Scientist: The target is a bacterial tRNA (cytidine(34)-2'-O)-methyltransferase: MHIALLTPEIPGNTGNIGRLAVGIGARLHLIHPLGFSTSEKAVRRAGIDHWRLVDVVEHDSLAAFLGWAGGRPLHLFSSHGRRPHTACPFARGDVLLFGPESVGLPTALVDAHGAWRVPMPGPVRSLNLSNAVAVVSYAALQRISPSLFAETP

The starting design is a 68-residue minibinder: QEFESESDRRAYKAALRMFEYFLMRGPGENSVELLKEIIRILKSLPPNDDAENLIRFIENLIERLESQ

Backbone model:
């Protein structure tokens, strides 16, 4: 599984997502420009014992990332998506792309490719980025690796 | 995979910047013409998997814009 963050702006969110990526065995992709340095104290503090374990790849731009993503199934997550994230046909090795905290994914990309949303029954437009990634990633895990959710003895 | 020629690397980076400009601004009056120019640049380069992926991705974008 690949978790990709376009222009992450808040180092604490990226640090939390890094810990999640280690915990679920995902590769983390950071798509420049970033709002911070990946060596920043805030990122390290948020994931201090796990950041060195993060399998992280950086891409120079969204266009470069899309060249890398290639023929891999690419799923976009946006509060403007028409389909619920639970309908996403998650498979092993799929790429999950999330936008910047402030503005989300570019409208041109969402309109042309399509996107999935995390439904919000309350009066908030969207979740914090790290929470949205966790919700989507665990929905993906339940579909890909249902044995992880089996009852323990 | 990187291009060996510096002129090919510069052309590829120019195509990426043009595509980044489209992605950030969204569709406009000359968007299809811009996207076609990006494809022309990418096709002029030696074989490269990332360039081929971008060509296919951009061809799909053009199709959707022309069908609107």
């Amino acid at each position: 599984m690949h978790i990709a963050l376009l222009t992450p702006e808040i180092p604490g969110n990226t640090g939390n997502i890094g810990r999640l990526a280690v915990g679920i065995g995902a590769r983390l992709h950071l798509i420049h420009p970033l709002g911070f340095s990946t060596s920043e104290k805030a990122v390290r503090r948020a994931g201090i014992d796990h950041w060195r374990l993060v399998d992280v790849v950086e891409h120079d731009s969204l266009a470069a990332f899309l060249g890398w993503a290639g023929g891999r199934p690419l799923h976009l997550f946006s509060s403007h998506g028409r389909r619920p994230h639970t309908a996403c046909p998650f498979a092993r090795g799929d790429v999950l792309l999330f936008g910047p905290e402030s503005v989300g994914l570019p409208t041109a990309l969402v309109d042309a490719h399509g996107a999935w949303r995390v439904p919000m029954p309350g009066p908030v437009r969207s979740l914090n980025l790290s929470n949205a990634v966790a919700v989507v990633s665990y929905a993906a895990l339940q579909r890909i690796s249902p044995s992880l959710f089996a009852e323990t003895p | 995979q990187e291009f060996e020629s510096e002129s090919d690397r510069r052309a590829y980076k120019a195509a990426l910047r043009m595509f980044e400009y489209f992605l950030m601004r969204g569709p406009g009056e000359n968007s299809v013409e811009l996207l076609k120019e990006i494809i022309r640049i990418l096709k002029s380069l030696p074989p490269n998997d990332d360039a081929e992926n971008l060509i296919r991705f951009i061809e799909n974008l053009i199709e959707r814009l022309e069908s609107q």

How does it sit?

Colleague: All structures and outcomes here are computed predictions, not measurements. The binder's first and third helices lie against two helical stretches of the target, around Leu62 to Gly67 and Ala108 to His113. The contact is mostly nonpolar, with hydrogen bonds from binder Glu20, Asn53 and Arg64 to the target's backbone.

Scientist: What do N53Y and L61V do to the binder?

Colleague: The design ranks far lower, with no reliable pose. Asn53 hydrogen-bonds to target Gly67's backbone, and Leu61 rests on target Ala112. Tyrosine may crowd the surface, or valine fall short.

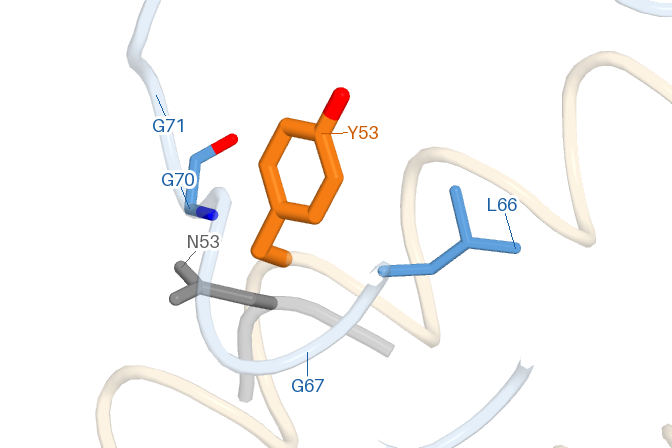
N53Y near target Gly67 and Gly70, with the old side chain gray, the new one orange and target residues blue. Here and below, any dashes link polar atoms that lie close in one sampled model; the text follows the consensus of the predictions, so the two can differ.

Scientist: And E20K, in the first helix?

Colleague: It is far less likely to bind, by the model, and finds no dependable placement. Glu20 accepts hydrogen bonds from the backbone of target Leu62 and Ala63, at a helix's beginning. Such sites suit a negative charge, which probably explains why lysine cannot substitute.

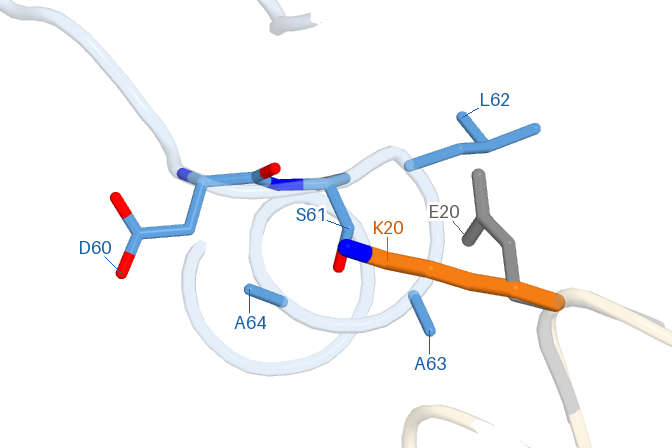
E20K, overlaid on the earlier pose, near target Ser61, Leu62 and Ala63.

Scientist: What about D50Q with L54W?

Colleague: The pair is predicted to be strongly deleterious, leaving the pose uncertain. Both original residues touch target Gly67, and Leu54 also meets Leu66. Tryptophan may be too bulky there, though the replacements aren't separated.

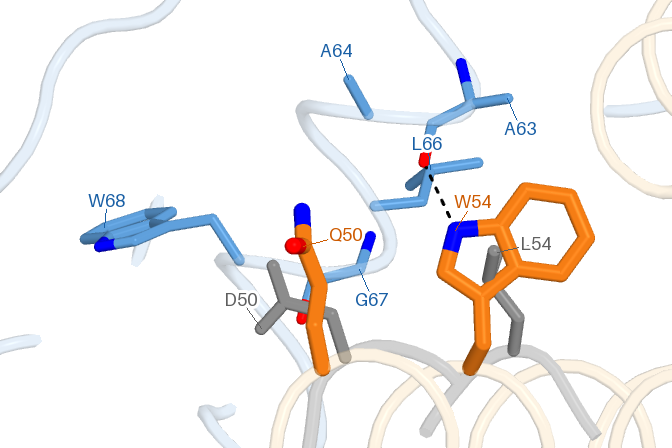
D50Q and L54W near target Leu66, Gly67 and Trp68.

Scientist: Suppose we combine F19M, D50L and N53G.

Colleague: That ranks higher and becomes the running best. Met19 keeps target Ala63 but loses Leu66. Leu50 lies against target Trp68, whereas aspartate met Gly67, and Gly53 gives up asparagine's hydrogen bond. Leucine on an aromatic ring is a plausible gain, but no single replacement can take the credit.

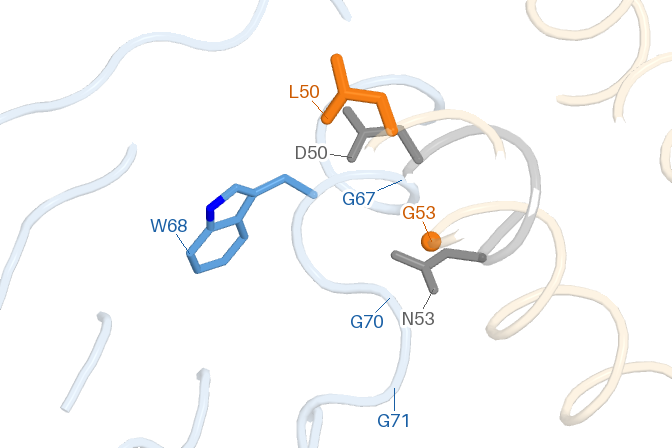
D50L and N53G near target Gly67, Trp68 and Gly70.

Scientist: Building on that, L54Y and L61D?

Colleague: The design is far inferior by the score, without a trustworthy pose. Leu54 covers target Leu66 and Gly67, while Leu61 covers Ala112 and His113. A bigger ring or a buried charge could each upset that packing.

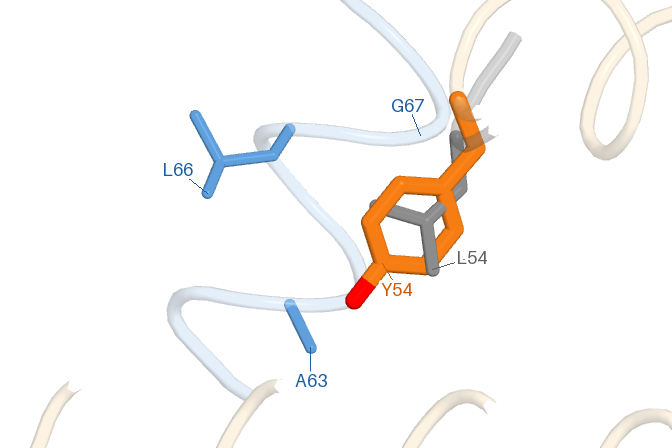
L54Y near target Ala63, Leu66 and Gly67.

Scientist: How do L54P and R56P fare?

Colleague: They rank much lower, and no clear pose emerges. Leu54's contacts are at stake again, as is Arg56's with target Gly71. Prolines lack the backbone hydrogen a helix needs, so they probably distort the third helix.

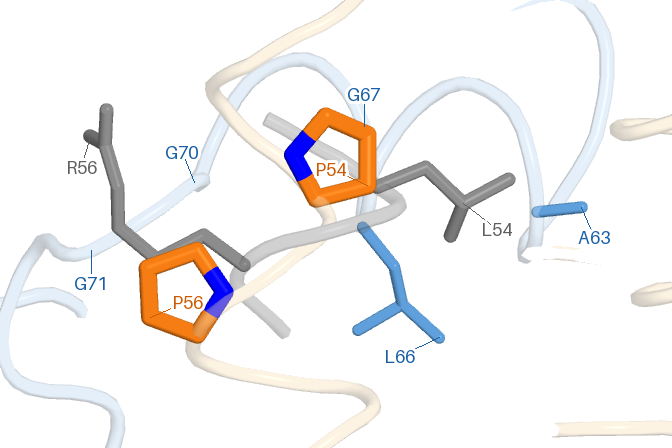
L54P and R56P near target Leu66, Gly67 and Gly71.

Scientist: And E20K together with F57V?

Colleague: Binding is much less likely, by the model, and the placement is unresolved. Phe57 spans target Leu66, Leu74 and Leu109, which valine could hardly do. But E20K alone already ranks far lower, so valine's effect is unknown.

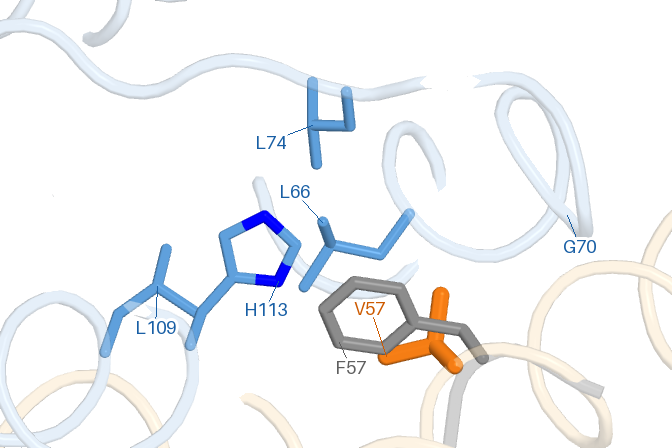
F57V, overlaid on the earlier pose, near target Leu66, Leu74 and Leu109.

Scientist: What does L54M do alone?

Colleague: It is predicted to be deleterious. Methionine keeps target Gly67 but trades Leu66 for Ala63, and binder Glu20 loses its hydrogen bond to target Leu62. Leucine's branched shape seems to matter beyond being nonpolar.

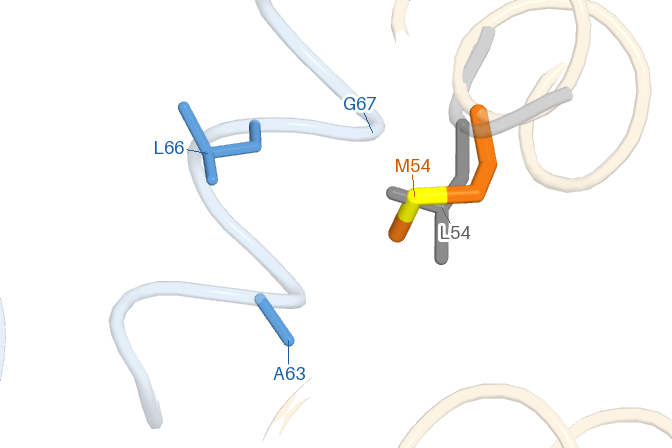
L54M near target Ala63, Leu66 and Gly67.

Scientist: What about L23R?

Colleague: It ranks far lower, with no credible pose. Leu23 nestles among target Leu62, Leu66 and Leu109, where arginine would presumably bury an unpartnered charge.

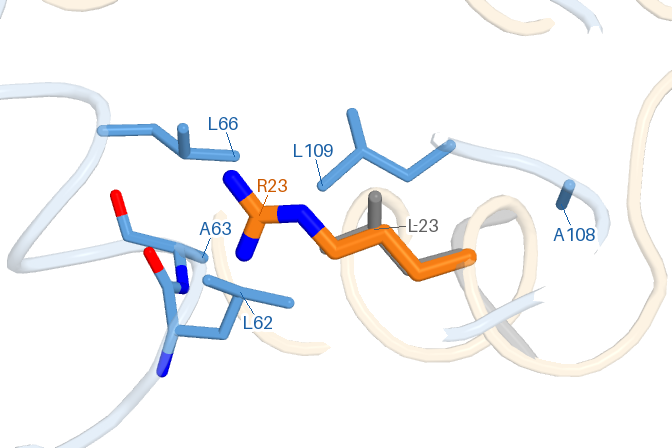
L23R, overlaid on the earlier pose, near target Leu62, Leu66 and Leu109.

Scientist: And D49P?

Colleague: That is predicted to be neutral, and isn't kept. Asp49 only grazes target Gly67, and proline makes no lasting contact. A helix's first turn often tolerates proline, which may apply here.

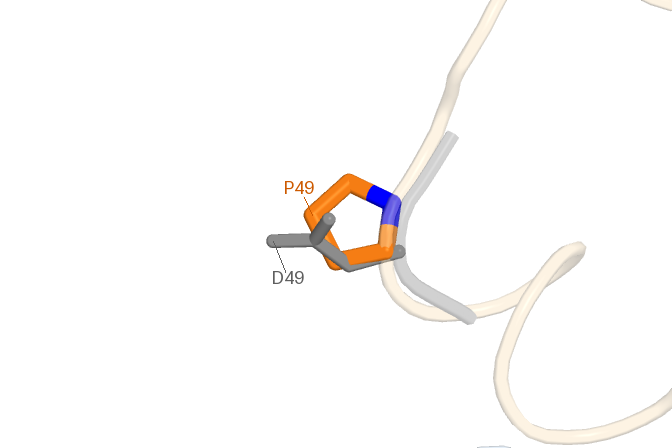
D49P, with no target residue close enough to draw.

Scientist: What happens with P27I, in the loop after the first helix?

Colleague: It is superior by the score and joins the running best. Proline touches target Ala108 and Asp111; isoleucine meets Asp111 and Ala112. Its branched side chain may cover this edge better, or the loop may benefit from a freer backbone.

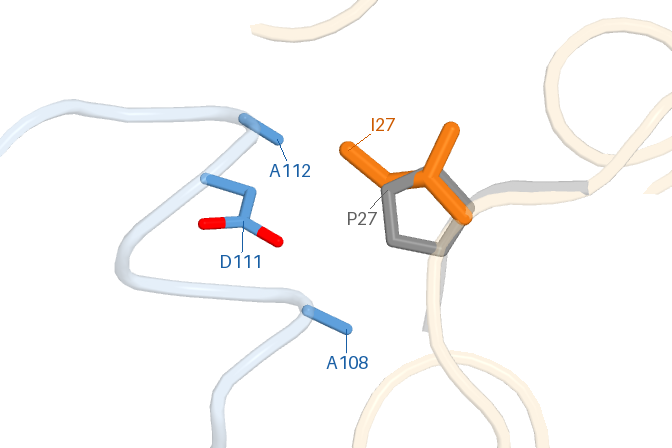
P27I near target Ala108, Asp111 and Ala112.

Scientist: Then F22L with L61Q?

Colleague: The design ranks far lower. Leu22 loses phenylalanine's contact with target Ala108, and Gln61 merely brushes Ala112 and His113. Binder Leu23 and Ile27 lose contacts on that side too. Glu20 gains a hydrogen bond to target Ser61, apparently too little to compensate.

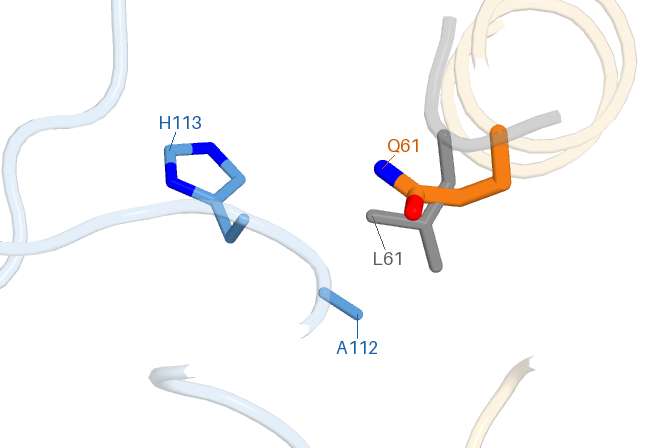
L61Q near target Ala112 and His113.

Scientist: How about G26T and E52D?

Colleague: Together they are predicted to be beneficial, and both enter the running best. Gly26 skims target Ala108, but neither new residue touches the target consistently, and binder Ile27 leaves target Asp111 and Ala112, sitting on Ala108. The contacts don't explain the gain.

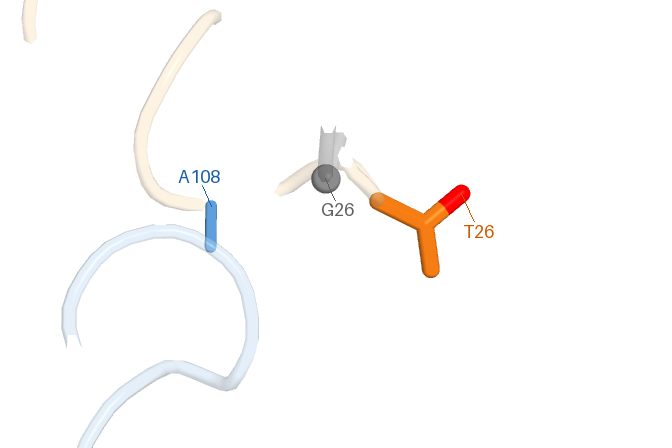
G26T near target Ala108.

Scientist: And R10E with R56E?

Colleague: The design ranks about level, so neither is kept. Position 10 stays clear of the target, while Glu56 settles against target Gly70 and Gly71, which arginine only grazes. Charge here seems to matter little.

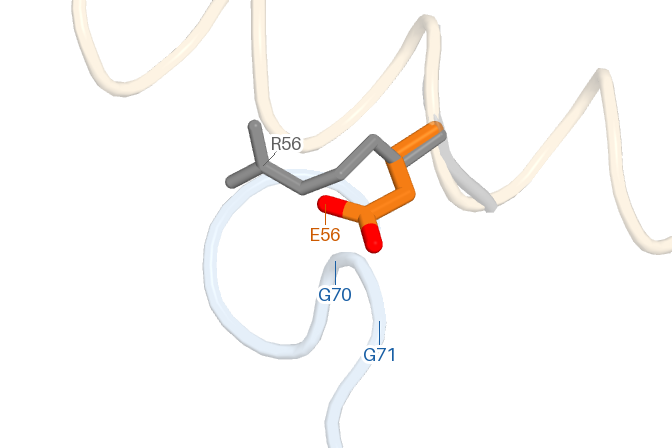
R56E near target Gly70 and Gly71.

Scientist: What does L23A do?

Colleague: It makes binding far less likely, by the model, with no settled pose. Alanine probably leaves a gap among target Leu62, Leu66 and Leu109. Taken with L23R, this suggests the position needs both bulk and nonpolar character.

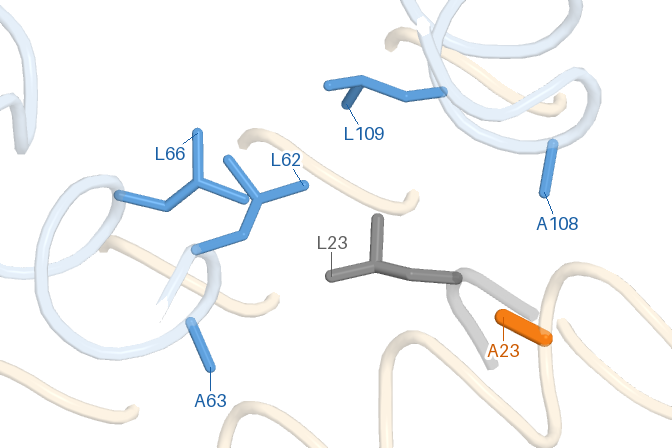
L23A, overlaid on the earlier pose, near target Leu62, Leu66 and Leu109.

Scientist: What about Y21A, R56E and S67A?

Colleague: That design is far inferior by the score, and its pose is uncertain. Binder Tyr21 and Ser67 have no regular target contact, and R56E is tolerated alongside R10E. The contacts offer no explanation; the alanines might affect the binder's own fold.

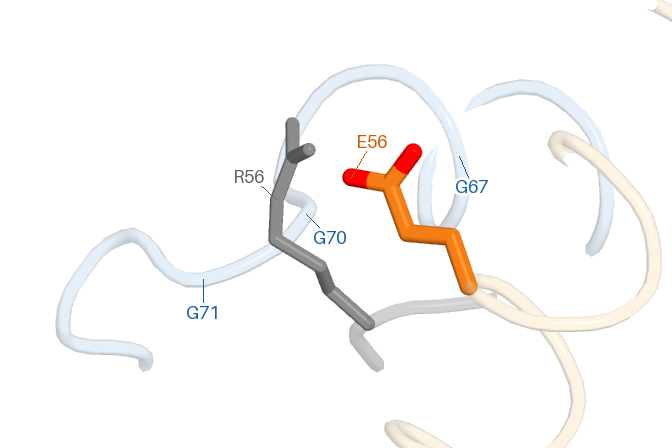
R56E, overlaid on the earlier pose, near target Gly67, Gly70 and Gly71.

Scientist: And N48D with S67A?

Colleague: It ranks much lower, again without a reliable pose. Neither original residue holds the target, so the cause is unclear. S67A is shared with the previous design, but never appears alone.

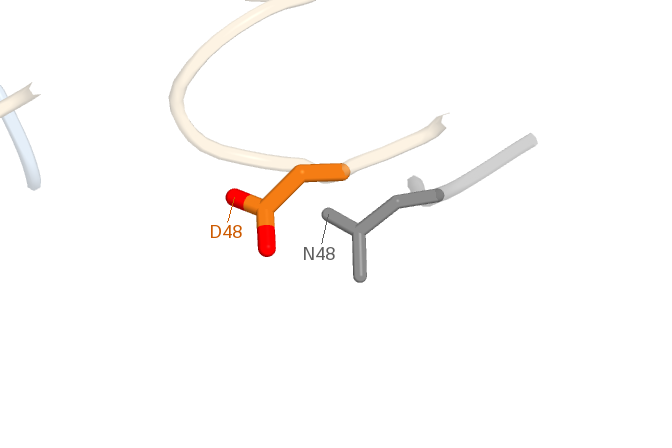
N48D, overlaid on the earlier pose, with no target residue close enough to draw.

Scientist: How does I27Y fare?

Colleague: It is predicted to be strongly deleterious. Tyrosine loses isoleucine's contact with target Ala108, and binder Leu50 comes away from target Trp68. The large ring may fit poorly and shift the whole binder.

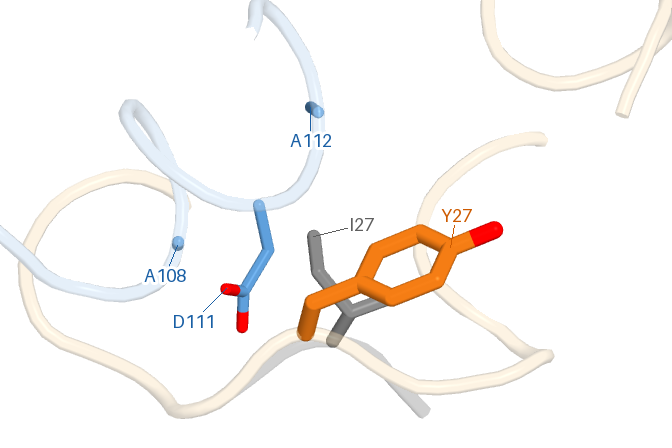
I27Y near target Ala108, Asp111 and Ala112.

Scientist: Which design is best overall?

Colleague: The one carrying F19M, G26T, P27I, D50L, E52D and N53G, which ranks far above the start and has a confidently predicted interface: QEFESESDRRAYKAALRMMEYFLMRTIGENSVELLKEIIRILKSLPPNDLADGLIRFIENLIERLESQ

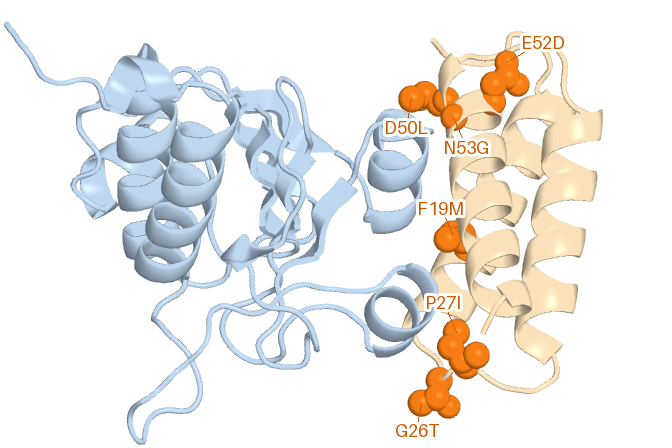
The final complex, with the target pale blue, the binder pale orange and side chains that differ from the start as orange spheres.

Scientist: So what does this target want from a binder?

Colleague: The predictions favor nonpolar side chains that fit closely around target Leu62, Leu66 and Leu109, with one polar anchor. The clearest preferences on the binder are Leu23 among those leucines, Leu54 over target Leu66 and Gly67, Ile27 beside target Ala108, and Glu20 hydrogen-bonding to the backbone of target Leu62 and Ala63.

Other positions have support only from contacts and combined replacements: aromatic Phe57 across the target's leucines, Phe22 on target Ala108, Leu50 on target Trp68, and Leu61 on target Ala112 and His113.

The predictions argue against a positive charge at 20, a charged or tiny residue at 23, tyrosine at 27 and even methionine at 54. Mid-helix prolines look risky too, and positions away from the interface cannot be assumed free to change.